# Reshaping a nanobody against a DUF1311 domain-containing protein

The target is a DUF1311 domain-containing protein from Gammaproteobacteria.

Target sequence: MQEQYQQRQADAARAEAERVGNSGPLYDHYEGCLNQSWERALEGGADALGAYQIGVQHCHYELELLCDYYGVSSCYQDAEASNRVLFRLLRENYAGKLVF

Starting nanobody, numbered sequentially along the chain: EVQLVESGGGLVQPGRSLTLSCAASGFILHSATMGWYRQAPGKQRELVAAIRRGSTNYADSVKGRFTISRDNAKNSIYLQMNSLRPEDTALYYCALDVSLVILGKSLSDIYWGQGTQVTVSS

Structure prediction before any mutation:
Amino acid sequence: MQEQYQQRQADAARAEAERVGNSGPLYDHYEGCLNQSWERALEGGADALGAYQIGVQHCHYELELLCDYYGVSSCYQDAEASNRVLFRLLRENYAGKLVF
Amino acid sequence: EVQLVESGGGLVQPGRSLTLSCAASGFILHSATMGWYRQAPGKQRELVAAIRRGSTNYADSVKGRFTISRDNAKNSIYLQMNSLRPEDTALYYCALDVSLVILGKSLSDIYWGQGTQVTVSS
Repeated sequence: MQEQYQQRQADAARAEAERVGNSGPLYDHYEGCLNQSWERALEGGADALGAYQIGVQHCHYELELLCDYYGVSSCYQDAEASNRVLFRLLRENYAGKLVF
Repeated sequence: EVQLVESGGGLVQPGRSLTLSCAASGFILHSATMGWYRQAPGKQRELVAAIRRGSTNYADSVKGRFTISRDNAKNSIYLQMNSLRPEDTALYYCALDVSLVILGKSLSDIYWGQGTQVTVSS
């Protein structure tokens, strides 16, 4: 049921990318998935590393859709590099502080 | 790790053009803002031009003369500088401004290149 909802959101982002002729909507969808997943994990008591890992795993399909559309062989490596930048922001602001 | 590599600076005569390039190593942060700042001797670093998802912003002193552009496939931005003036002389820095809103809190950080010198002189 949750997977069907995620699939519908991903399909909508793909259709919008095709309508506007670029990967922007898929990129925005992936970043939004990460943000939402990280917020839920932090609210649930995860530390920054745990929240980061949950989001990267949860949003795997959205990354696959983006990289398929993007068509550049380094897409996954580039996404990993960008995610580490976002992880640094999470860690510096939420590292271990929610445990207790 | 974030690395920004600028190139294209040099010595040029007034009225001429230069193109600056900045490559970000391995990034596809589409929502991040990238831009060019400059710092002349004795002055504070100032924004020259910024780009986010195709939307651009320019300092008043460069509007109509400078154009910023972005190539997401190359994780690169460019600054086309036309009609250069002596007052454009400065060290030009590429910058990456990463921001994230989490639980209503705005988080941000800015990453800098080492700079490329532009000198406009007769």

Every structure and outcome here is computed: a prediction, not an assay, decides each comparison.

## CDR1 and the surface around target Y27

Once I to L at position 28 and L to F at position 29 are made, the binder is predicted to grip more tightly than the starting design. L28 keeps target Y27 and D78, adds Y70 and A79, and forms a backbone hydrogen bond with S82. Binder position 29 leaves target S82, V85 and L86 and only grazes Y70. The loop appears to reseat around L28, though neither swap can be credited alone. This design becomes the parent, on which further swaps are made.

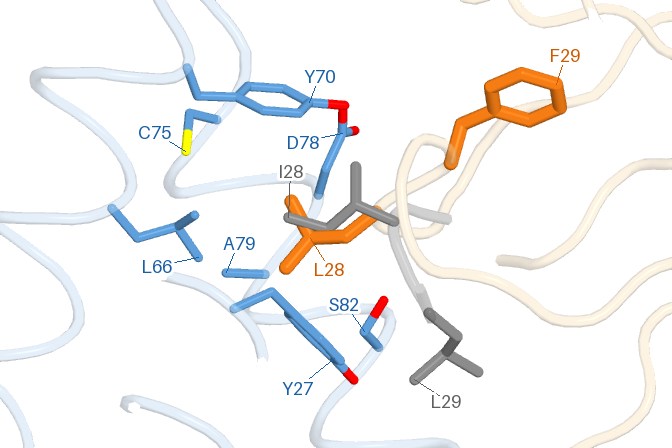
I to L at position 28 and L to F at position 29, with old side chains gray, new ones orange, and target residues, including Y27, Y70 and S82, blue. The close-ups each come from a single predicted structure, whose polar contacts are dashed; a bond that most other predictions lack is treated as absent in the text.

With S to I at position 31, predicted association is favored over the parent. Both side chains lie against target Y27, but isoleucine offers the ring more nonpolar surface. That may outweigh the lost salt bridge between binder R52 and target D28. The swap is kept.

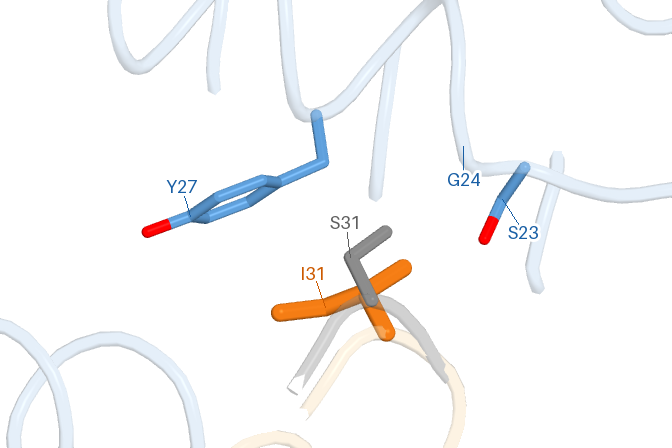
S to I at position 31, beside target S23, G24 and Y27.

## CDR3 along target V85 to L89

The design with S to D at position 99, D to T at position 109 and Y to I at position 111 is flagged as probably tighter in the prediction. Binder position 99 remains marginal. T109 rests on target L89 and removes a negative charge near target E92, plausibly easing repulsion. I111 gives up tyrosine's packing on target V85 and its hydrogen bond to R88. All three swaps carry forward.

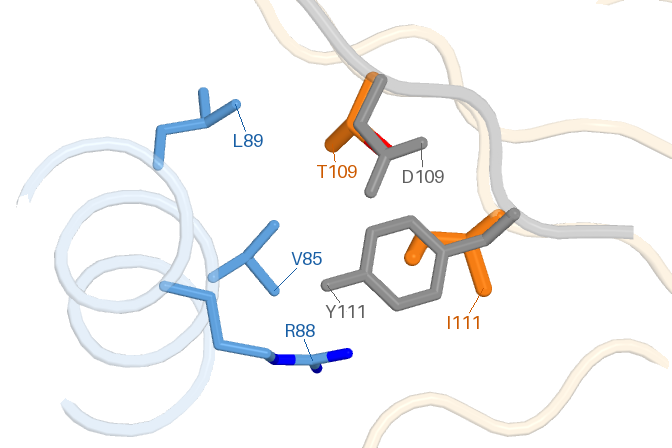
D to T at position 109 and Y to I at position 111, near target V85, R88 and L89.

## CDR1 and CDR2 around target G24, Y27 and Y70

Predicted affinity after L to V at position 28 is reduced. The shorter valine holds target Y27 but loses Y70, D78, A79 and the backbone bond to S82, suggesting that this site needs leucine's reach. The parent stays.

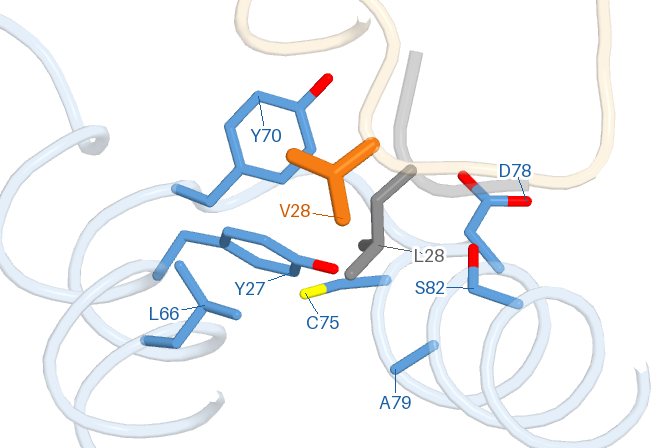
L to V at position 28, among target Y27, Y70, D78 and A79.

The modelled grip of the design with H to S at position 30, I to S at position 31 and T to E at position 109 loosens sharply. The serines hydrogen-bond to target D28 and E31, and E109 forms a salt bridge with target R88. Gone are H30's hold on target Y70, I31's on S23 and Y27, and T109's on L89. The new polar bonds, which compete with water, seem a poor exchange, and the swaps are dropped.

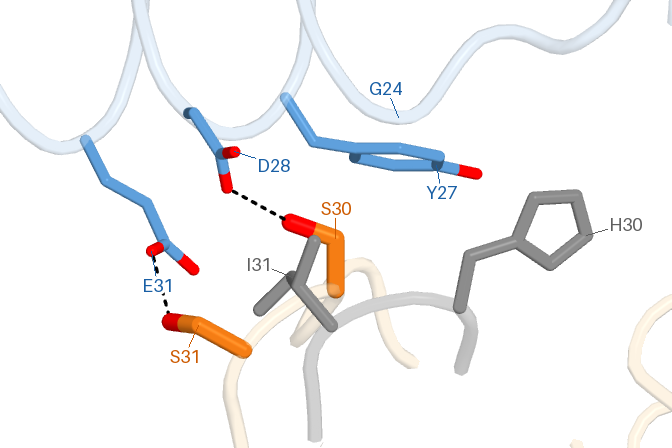
H to S at position 30 and I to S at position 31, near target Y27, D28 and E31, with the old binder laid onto the new pose.

Once L to D at position 28, I to S at position 31 and R to G at position 53 are made, the binder is expected to hold far more loosely. It cannot be placed reliably, so its new contacts are unknown. The swaps remove side chains that covered target Y27 and paired with target D28, a plausible cost. None is kept.

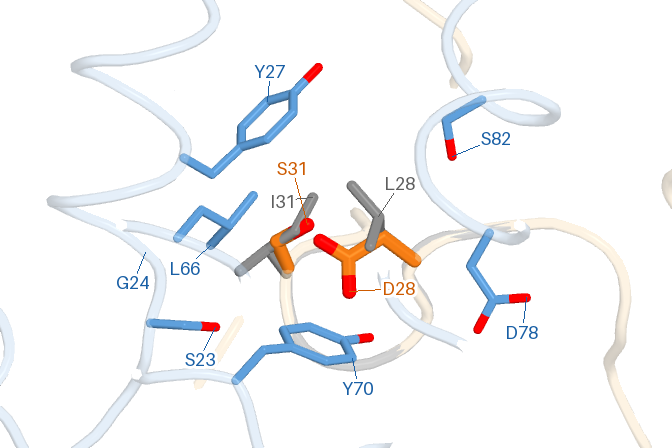
L to D at position 28 and I to S at position 31, laid onto the parent's pose near target S23, Y27, Y70 and D78.

With F to S at position 29 and S to N at position 108, computed association is strongly disfavored. Binder position 29 loses the backbone hydrogen bond it makes to target Y70 in the current parent, while position 108 still just brushes target L89. Phenylalanine may help shape the loop, though its effect is not isolated. The parent stands.

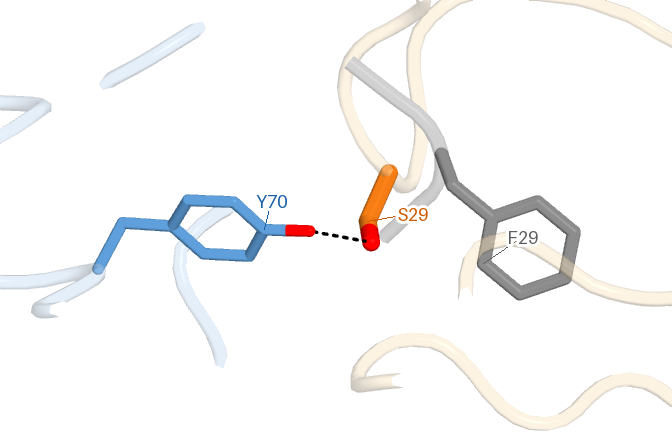
F to S at position 29, beside target Y70.

The prediction flags R to M at position 53, G to D at position 54 and S to L at position 106 as probably tighter than the parent. M53 keeps target G24 and adds N22, while the salt bridge to target D28 passes from binder R53 to R52. D54 only skims target N22, and L106 finds no lasting contact. CDR2 may benefit from gaining packing while retaining a charge pair. This design is the new parent.

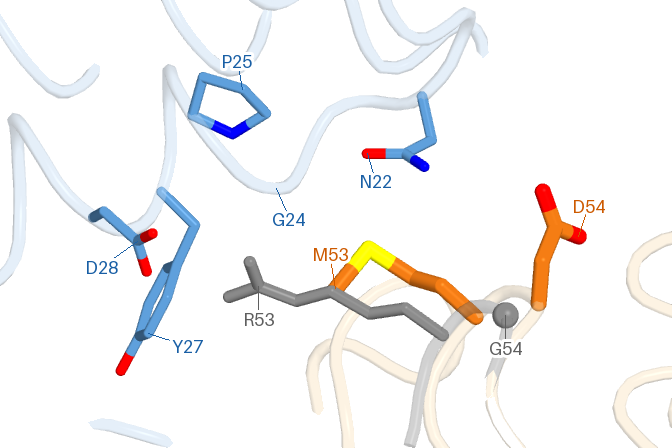
R to M at position 53 and G to D at position 54, near target N22, G24 and D28.

Computed affinity after H to L at position 30, V to H at position 101 and L to T at position 107 is greatly reduced. The binder shifts, and L30 takes over L28's site among target Y27, Y70 and D78, so the added leucine largely replaces existing contacts. H101 retains the backbone bond to target N35, but T107 loses leucine's packing on target L89 and N93. The swaps are discarded.

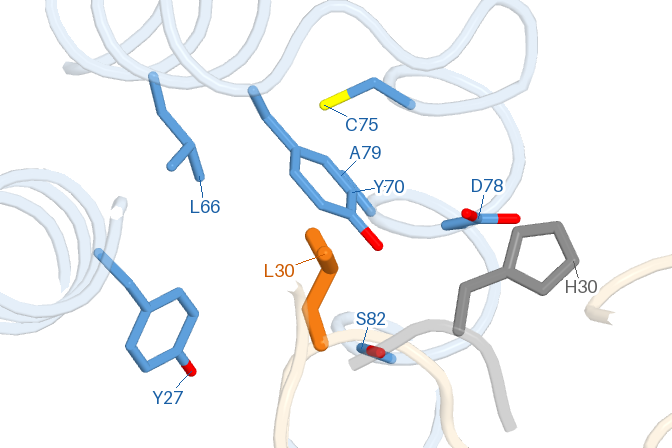
H to L at position 30, among target Y27, Y70, D78 and A79, with the old binder laid onto the new pose.

The predicted grip of the design with H to Y at position 30, I to S at position 31 and M to G at position 53 loosens greatly. These positions had covered target Y70, Y27 and N22 to G24, and none now keeps a stable contact. Binder L28 and F29 also let go of target Y70, suggesting that the disturbance spreads along CDR1. The parent is retained.

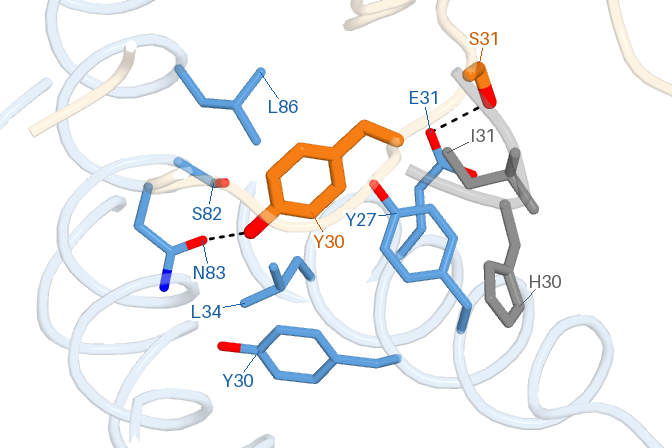
H to Y at position 30 and I to S at position 31, with target Y27, E31 and S82 drawn and the old binder laid onto the new pose.

## The target helices facing CDR3 and CDR1

Once F to L at position 29, L to H at position 103 and S to R at position 108 are made, the binder is predicted to grip far more loosely. L29 lacks the backbone bond to target Y70. H103 trades target L42 and Y94 for L98, F100 and a hydrogen bond to E43, while R108 stays peripheral. Either loop could be responsible, and nothing carries forward.

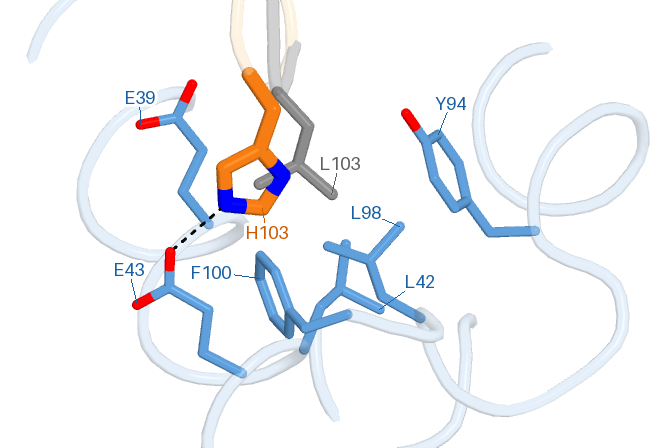
L to H at position 103, near target E39, L42, E43 and Y94.

For the binder carrying F to H at position 27, modelled association is strongly disfavored. Both rings merely graze target D78 and S82, so direct contacts do not explain it. Elsewhere, binder F29, I31 and M53 lose contacts with target Y70, S23 and G24, respectively, hinting that F27 supports the loops' arrangement. F27 stays.

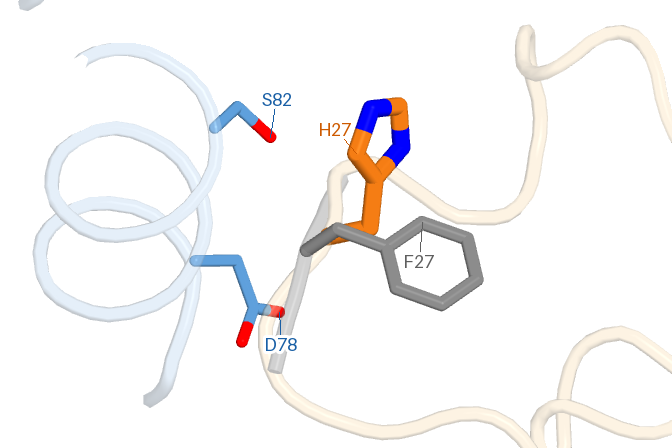
F to H at position 27, beside target D78 and S82.

L to F at position 28 is flagged as probably much looser in the prediction. The ring keeps target Y27 and A79 and reaches L66 and C75, but loses Y70, D78 and the backbone bond to S82. Binder R52 also loses its salt bridge. The extra bulk may unsettle neighboring contacts, and the parent keeps leucine.

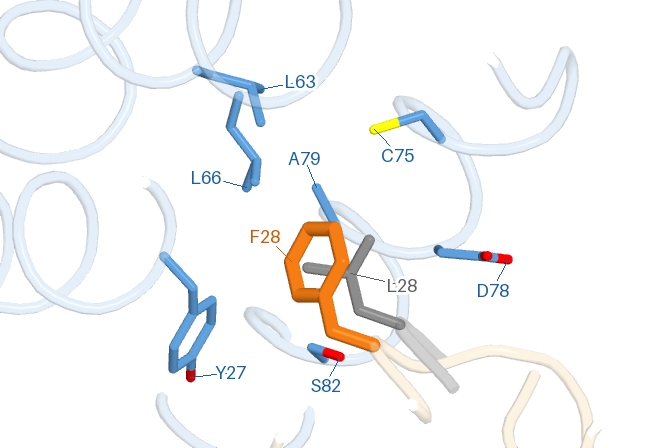
L to F at position 28, among target Y27, L66, C75 and A79.

Expected affinity after H to F at position 30, L to K at position 103 and S to D at position 108 is sharply reduced. No dependable binding arrangement emerges, so new contacts cannot explain it. Lysine might seem suited to target E39 and E43, but the leucine it replaces also lies against target L42 and Y94, where a charge may be costly. The parent is unchanged.

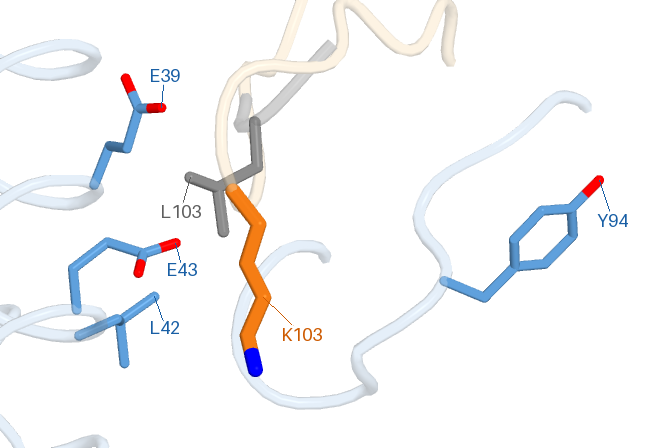
L to K at position 103, with target E39, L42, E43 and Y94.

The computed grip of the design with I to Y at position 111 loosens. In the current parent, I111 rests on target V85. Tyrosine keeps that contact and adds a hydrogen bond to target R88, so the contacts do not account for the decline. Isoleucine stays.

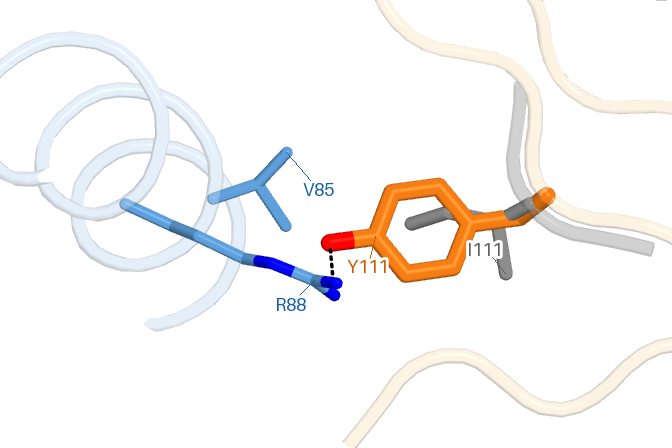
I to Y at position 111, beside target V85 and R88.

Once L to F at position 28, H to G at position 30 and L to I at position 107 are made, the binder is expected to grip much more loosely. F28 keeps all of leucine's partners and adds target L66 and C75, and I107 still meets target L89 and N93. However, G30 scarcely reaches target Y70, and F29 loses its backbone bond there. Filling one site more fully apparently cannot offset a loosened loop. The swaps are not kept.

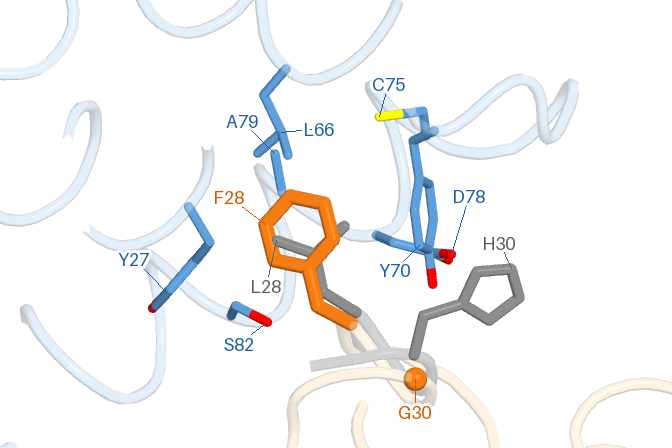
L to F at position 28 and H to G at position 30, among target Y27, L66, Y70 and S82.

## The whole interface

The best design, predicted to bind far more tightly than the start, carries the new residues L28, F29, I31, M53, D54, D99, L106, T109 and I111.

Final sequence: EVQLVESGGGLVQPGRSLTLSCAASGFLFHIATMGWYRQAPGKQRELVAAIRMDSTNYADSVKGRFTISRDNAKNSIYLQMNSLRPEDTALYYCALDVDLVILGKLLSTIIWGQGTQVTVSS

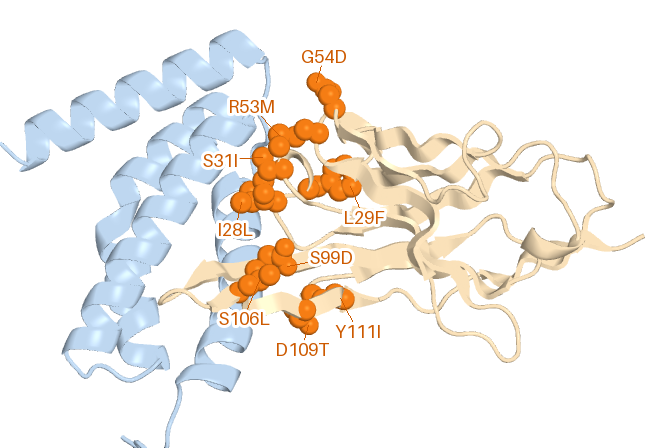
The final complex, with the target pale blue, the binder pale orange and side chains that differ from the start as orange spheres.

The predictions favor a CDR1 fitted closely around target Y27 and Y70. Binder position 28 does best with leucine, ahead of both smaller valine and larger phenylalanine, and position 31 prefers isoleucine to serine. F27 is favored over histidine despite little direct contact. F29 and H30 supply backbone bonds to target Y70, though neither is tested alone. In CDR2, the favored combination puts M53 on target N22 and G24 and pairs R52 with target D28.

In CDR3, the favored design lays nonpolar L100, I102 and L103 across target W38, L42, L90 and Y94, with backbone bonds from V101 and L103 to target N35 and E39. Binder V98, L107, T109 and I111 cover target V85, L89 and N93 with uncharged side chains.

The predictions generally disfavor designs that put small polar or charged residues in place of the nonpolar anchors, or that pull CDR1 away from target Y70, even when new hydrogen bonds or salt bridges appear in return.